# Swapping side chains on a minibinder for a MobV relaxase

The target is a MobV family relaxase from the Bacillus cereus group, possibly a single domain of it.

Target sequence: MAHVQKYTKGNVQGLSIHWDRKTEKHSNLDIDKERSDLNYDLCEKEGDTLFRMNQRLSEVHALKRNDLKVCADWVVTLPENLKGISEKEQREFFEKTYEFLANRYGGEKNVLSANVHMDETTPHMHFAFIPVVWDKKKQREKVSAKEVLTRKELKTFHQDLDVFLKQEIPHIYKEGILNDKT

Starting binder: QLNMSPEEIERAAERMVREYLERRREAGPGADEPPPFQPEDEPIIAAMTDRQFALFMRDYNRYLEEQQ

This is the structural model for those sequences.
């Protein structure tokens, strides 16, 4: 259902090329039309993924190492038992997932992009963010994937997300179960 | 064009890593990191499907780690 990957600053150049290019031509269509193969970015901030990363990195402390992980990408795939729900309901699923993730990882300021890919086998979202924590000793924000994506965080993520979604969009889970049985 | 084989994806990843590391070596110690990808690479990366891109990034990062 969901997995996370971590990326360096250099990697994000490639991510931005791929993600922003795939959704750029469809962004205006999200307002006017619902189509199953349209990709969209739920992050409404100005600029592309690379621009947003550079802007946020200028506001926080990050070690100057080529191998520093400055970007995390939660890949959330539409569950098999929900593949039968409508495209509008699939969008509700990703919108609520975005809300959960943004709130969990320090708010919209840390989000780089939330590209929902509808044009391949199974719909999924790439939720990309900068893992930022408060450094109590230095009294400042700092980048630390290690401190944000702990073993405990990874063990508790799926259950917390599932509970949240079932509380926020229970109608989708009831409909998805019925479609899965048919 | 959108039909890159896994072998073509791996070769593209290896080439881009080799070219990046060469640019980094030419820049010298203490210099700012050069961009990992050049403008010529962008059409290739942008044309990939999500599955192709995931394979590309895996191979890119694996090869990069092997060369360091």

The 68-residue binder lies against a largely helical site. Its loop residues P36 and F37 cover target G10, Q13 and G14, while its second helix meets target I17, H18 and R21. From its third helix, F53 and M57 provide nonpolar packing, D50 hydrogen-bonds to target histidines, and N61 hydrogen-bonds to target N11.

All structures and outcomes here are computed predictions, not laboratory measurements. Each mutant is made from, and compared with, the best design so far, called the template. Swapped residues always belong to the binder.

## P35→Y, F37→Y and E42→I

Problem: In the loop, P35 grazes target Q13, and F37 packs against Q13 and G14. E42, in the second helix, rests on target I17. How do two tyrosines and an isoleucine fare?

Solution: The mutant ranks far lower, with no reliable binding pose. Any of the swaps could be responsible, and none is kept.

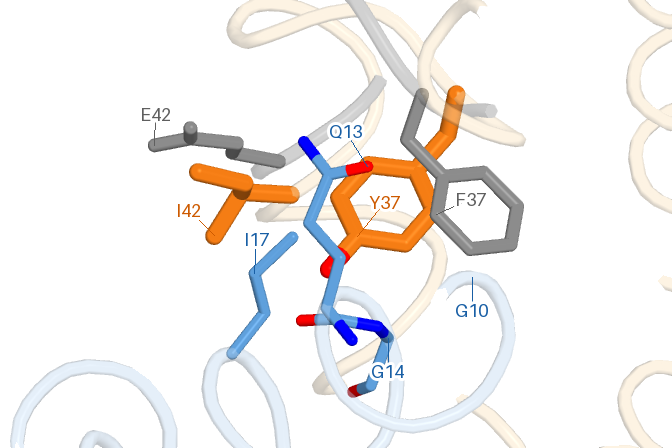
F37→Y and E42→I are overlaid on the template's pose near target G10, Q13, G14 and I17, with old side chains gray, new ones orange and target residues blue. Throughout, dashed lines are the polar contacts of just the one model drawn; the text goes by what most predictions agree on, which may be fewer bonds.

## A46→K, T49→I and D50→N

Problem: A46 packs against target R21, and loop residue T49 brushes H18 and E120. D50 hydrogen-bonds to target H18, H117 and H124 but sits near negatively charged E120. What follows from swapping all three?

Solution: Predicted affinity decreases sharply, and no dependable pose emerges. Lysine may repel R21, or the histidines may favor aspartate's charge, but these possibilities cannot be separated. The template stays.

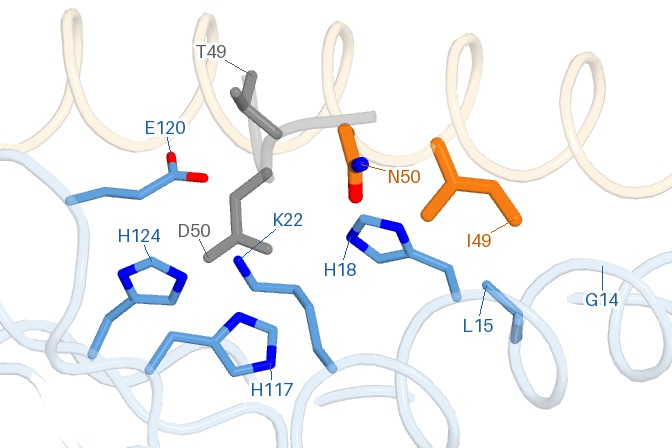
D50→N and T49→I are overlaid on the template's pose near target H18, H117 and E120.

## A12→L and E33→D

Problem: A12, in the first helix, has no lasting target contact, and loop residue E33 barely reaches target N66. What do a larger nonpolar residue and a shorter acid do?

Solution: This mutant is expected to be a stronger binder and becomes the template. D33 hydrogen-bonds to N66, L12 makes no steady contact, and binder I45 stops packing against target H18. The shorter acid may position its carboxylate better, though L12 could also contribute.

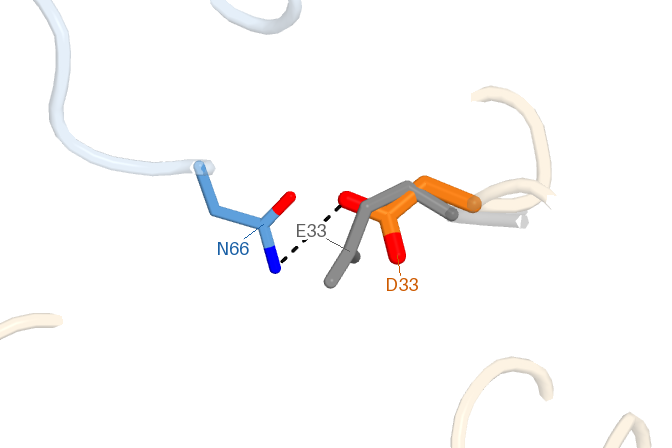
E33→D is shown beside target N66.

## F53→L

Problem: F53, in the third helix, packs against target G14, L15 and H18. Can leucine do the same job?

Solution: The swap is predicted to impair binding severely, leaving no trustworthy pose, and is dropped. Glycine has no side chain, so G14 probably offers a flat patch that an aromatic ring covers better than branched leucine does.

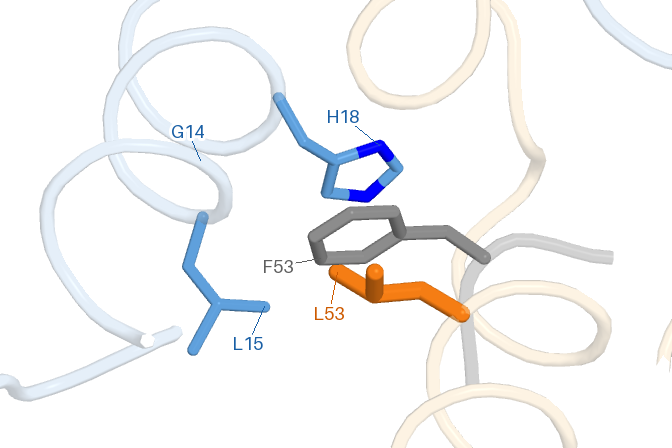
F53→L is shown with target G14, L15 and H18.

## A31→D and T49→S

Problem: Loop residue A31 has no steady target contact, while T49 now packs against target E120. What happens on adding a charge at one and removing a methyl group from the other?

Solution: The pair ranks far lower and is discarded. With no reliable pose to inspect, the cause remains unclear.

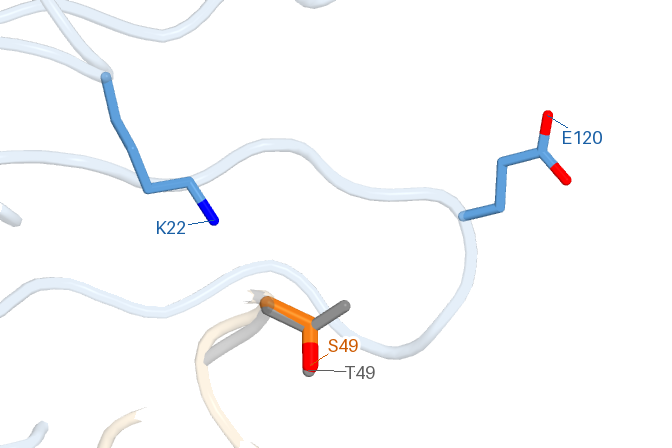
T49→S is shown near target K22 and E120.

## P36→Y and T49→S

Problem: P36 rests on target G10, and T49 on target E120. How does tyrosine in the loop combine with serine?

Solution: Predicted affinity is essentially unchanged, so the template stays. Y36 packs against target G10 and N11, hydrogen-bonds to T8 and forms a backbone hydrogen bond with Q13. S49 only skims H18 and E120, while binder D50 and M57 lose packing on target H124 and Y7, respectively. Gains and losses may cancel.

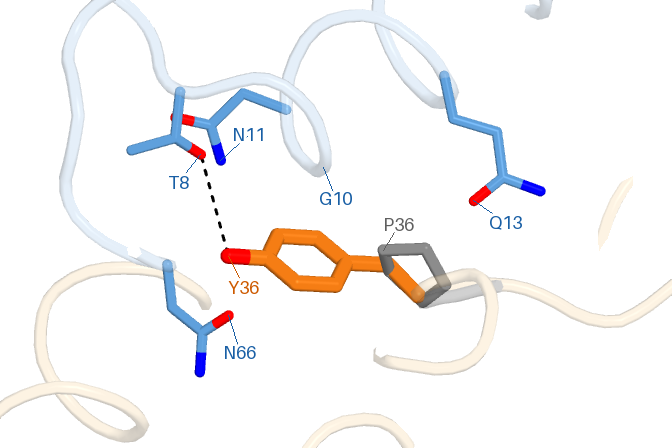
P36→Y is shown with target T8, G10, N11 and Q13.

## E8→D, D32→T and P36→Y

Problem: Neither E8, in the first helix, nor D32, in the loop, touches the target steadily. P36 covers target G10. How does this combination compare?

Solution: The mutant is predicted to bind more weakly and is set aside. Y36 makes the same contacts as before, D8 and T32 make no steady ones, and binder D50 loses packing on target H124. Tyrosine's added contacts evidently do not guarantee a better design.

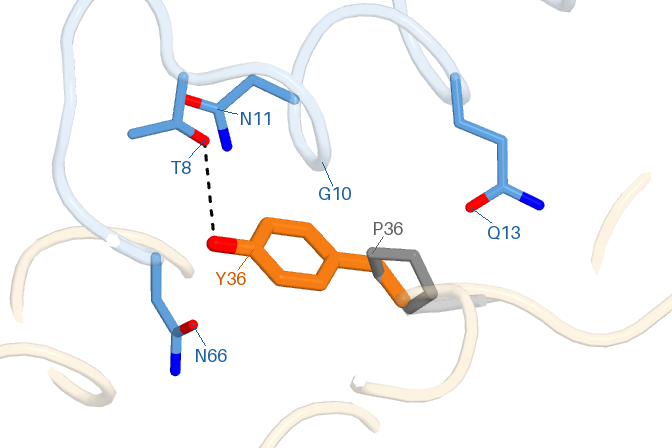
P36→Y is shown near target T8, G10, N11 and Q13.

## D32→T

Problem: D32 has no persistent target partner. What does threonine do here on its own?

Solution: Predicted affinity decreases, and D32 stays. T32 also lacks steady contacts, so these offer no explanation. Aspartate may support the loop's shape or supply a useful charge, and its loss could account for the previous result.

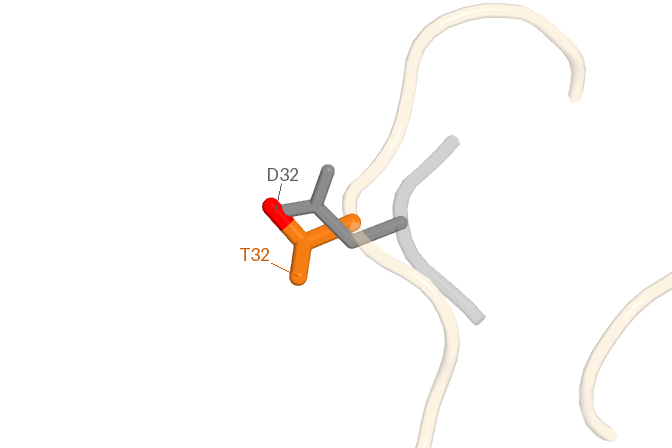
D32→T is shown with no target residue close enough to draw.

## E8→D, A31→D and P36→Y

Problem: E8 and A31 make no steady target contact, and P36 lies on target G10. What do two aspartates and a tyrosine bring?

Solution: The mutant ranks higher, and all three swaps enter the template. Y36 again engages target T8, G10, N11 and Q13, D31 grazes K64, and D8 has no steady partner. Binder D50 trades packing on target H117 and H124 for K22. Tyrosine's reach and extra negative charge near a lysine may both help, but no swap is isolated. A31→D is clearly not harmful in every combination.

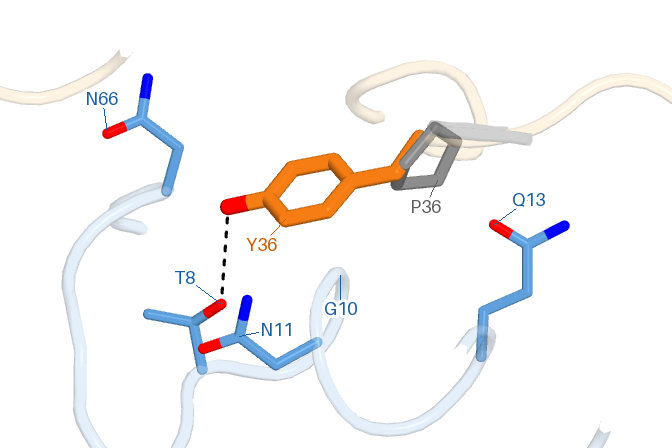
P36→Y is shown against target T8, G10, N11 and Q13.

## D32→T on the updated template

Problem: D32 still lacks a steady target contact but now lies between D31 and D33. How does threonine fare here?

Solution: The mutant is expected to be a much weaker binder, so D32 remains. T32 gains no contact, while binder D50 and M57 lose packing on target K22 and Y7, respectively. These distant changes suggest that the loop influences how the whole binder sits.

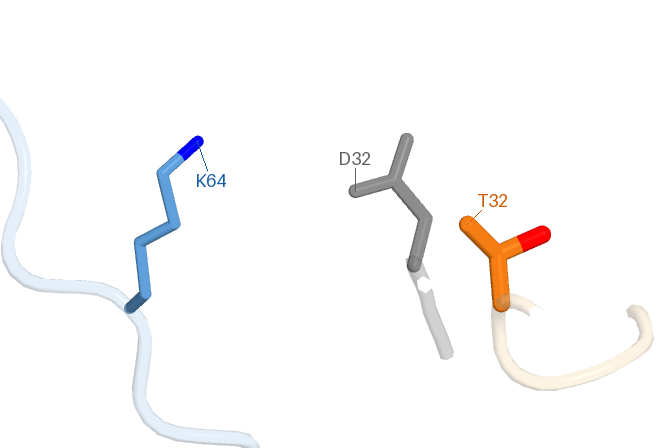
D32→T is shown near target K64.

## Q67→N

Problem: Q67, at the end of the third helix, has no steady target contact. Does shortening it matter?

Solution: The mutant ranks about level with the template, which is retained. N67 makes no steady contact either, and binder D50 shifts its packing from target K22 to H117. A similar amide away from the interface probably changes little.

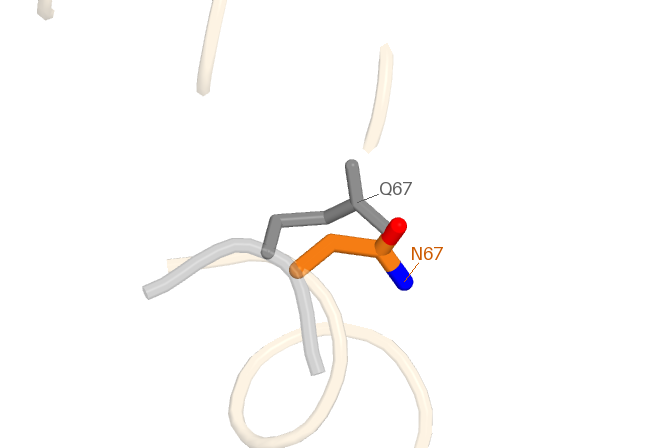
Q67→N is shown with no target residue within drawing range.

## A46→Q and N61→Q

Problem: A46 packs against target R21, and N61 hydrogen-bonds to target N11. What do longer glutamines do?

Solution: They are predicted to impair binding greatly and are not kept. Q46 packs against target I17 and R21, while Q61 leaves N11 for the backbone of K6. Binder D50 packs on target H117 and H124 instead of K22. Crowding at position 46 or the lost N11 bond could be responsible.

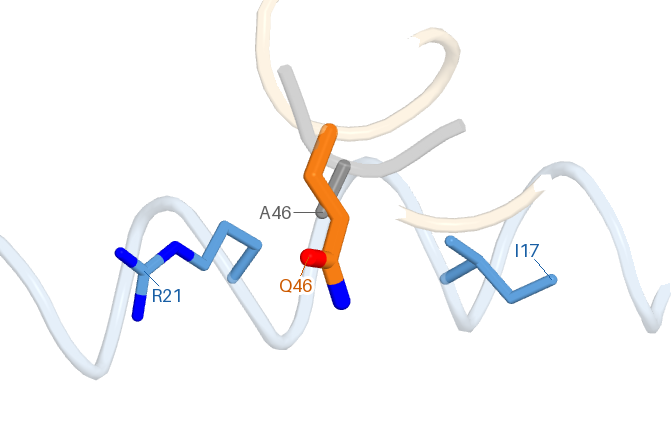
A46→Q is shown with target I17 and R21.

## P34→V

Problem: Loop residue P34 has no lasting target contact. What happens when valine replaces its rigid ring?

Solution: The mutant is predicted to bind more tightly and becomes the template. V34 makes no steady contact itself, but neighboring D33 gains a salt bridge to target K9. Removing proline's backbone constraint may let the loop bring these opposite charges together.

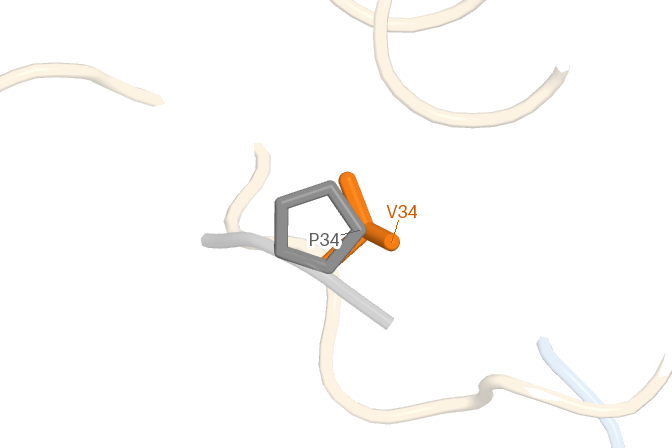
P34→V is shown with no target residue near enough to draw.

## E42→H, R51→Q and N61→G

Problem: E42 packs against target I17. In the third helix, R51 brushes target E120, and N61 hydrogen-bonds to N11. How does this trio of swaps fare?

Solution: Predicted affinity decreases steeply, with no credible pose, and the template stands. Glycine removes the amide that meets N11 and may loosen the helix, although the other swaps could matter as much.

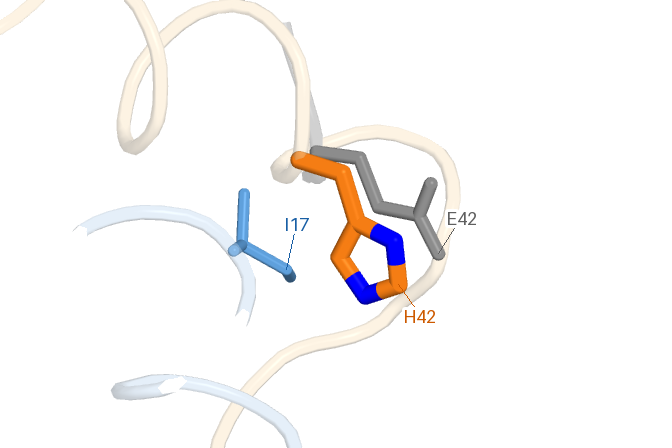
E42→H is shown beside target I17.

## F37→Y

Problem: F37 packs against target Q13 and G14 and forms a backbone hydrogen bond with Q13. What does one added hydroxyl do?

Solution: The mutant ranks far lower, lacks a dependable pose and is dropped. The ring's tip may have no room or partner for a hydroxyl. This swap alone could explain the first mutant's result.

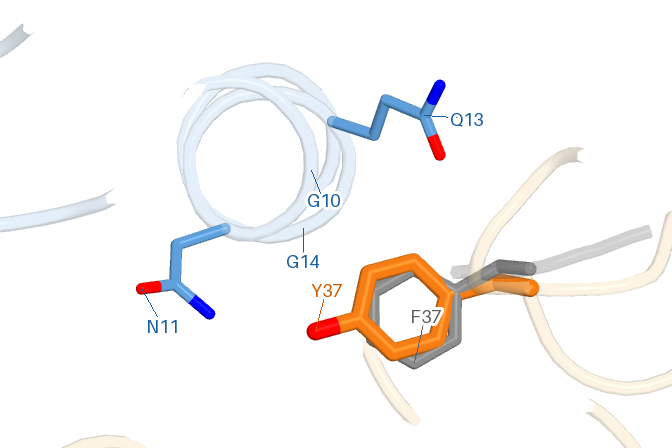
F37→Y is shown with target G10, N11, Q13 and G14.

## R24→H and Y36→S

Problem: R24, in the first helix, packs against target N66, while Y36 engages target T8, G10, N11 and Q13. What do shorter side chains do?

Solution: The mutant is expected to be a far weaker binder, with no reliable pose, so the template holds. Serine probably cannot span tyrosine's patch, but histidine may share the blame.

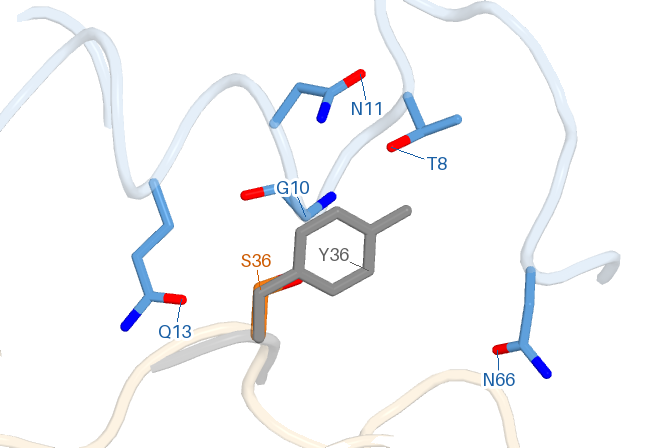
Y36→S is overlaid on the template's pose near target T8, G10, N11 and Q13.

## R24→Y

Problem: R24 lies against target N66. Can an aromatic ring stand in for it?

Solution: Predicted affinity decreases greatly, and R24 stays. Y24 still packs against N66, so contacts do not explain the drop. Arginine's charge or flexibility may matter, which would also fit the histidine mutant.

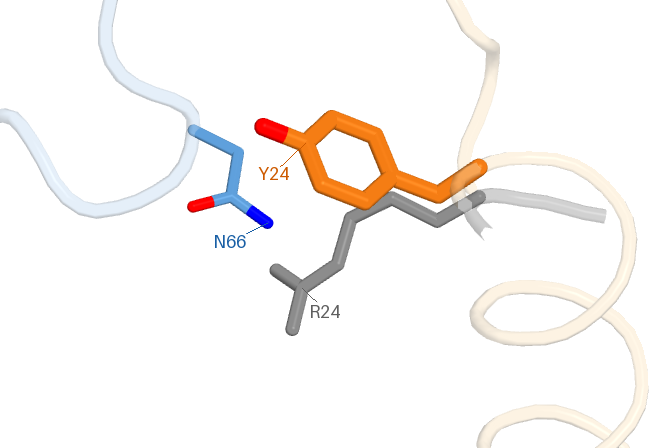
R24→Y is shown beside target N66.

## What this target wants from a binder

The best design carries E8→D, A12→L, A31→D, E33→D, P34→V and P36→Y. It ranks far higher than the start, and its interface is predicted with confidence.

Final binder: QLNMSPEDIERLAERMVREYLERRREAGPGDDDVPYFQPEDEPIIAAMTDRQFALFMRDYNRYLEEQQ

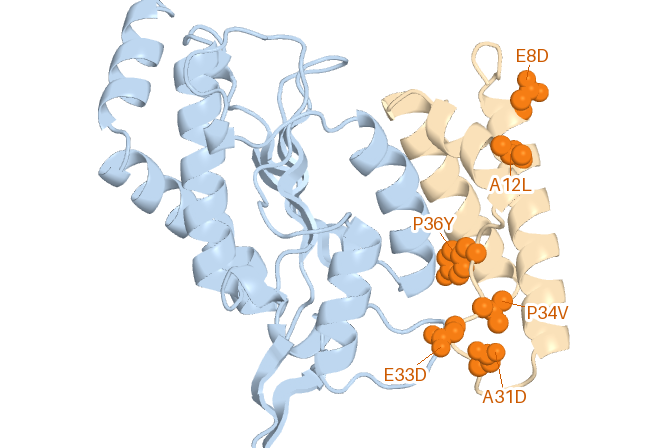
The final complex shows the target in pale blue, the binder in pale orange and the changed side chains as orange spheres.

The predictions most clearly favor phenylalanine at binder positions 37 and 53, covering the helical surface around target G14. Nearby, binder M57 packs against target Y7, N11 and L15, while E42 and I45 rest on I17. These neighbors were never varied alone.

In the binder's loop, the predictions favor acidic residues facing target lysines: D32 ends up against K64, and D33 pairs with K9. Valine beats proline at position 34. Y36 supplies a ring and hydrogen bonds around target T8, G10, N11 and Q13, though it improves the ranking only in combination.

At the polar edges, the favored design keeps R24 against target N66, N61 bonded to N11, and D50 bonded to H18 and H117 with a salt bridge to K22. Support for D50, N61 and a small residue at position 46 comes only from combined swaps.

The predictions argue against F37→Y, F53→L, D32→T and R24→Y, each costly alone, and against assuming that a loop residue without steady target contacts is free to change.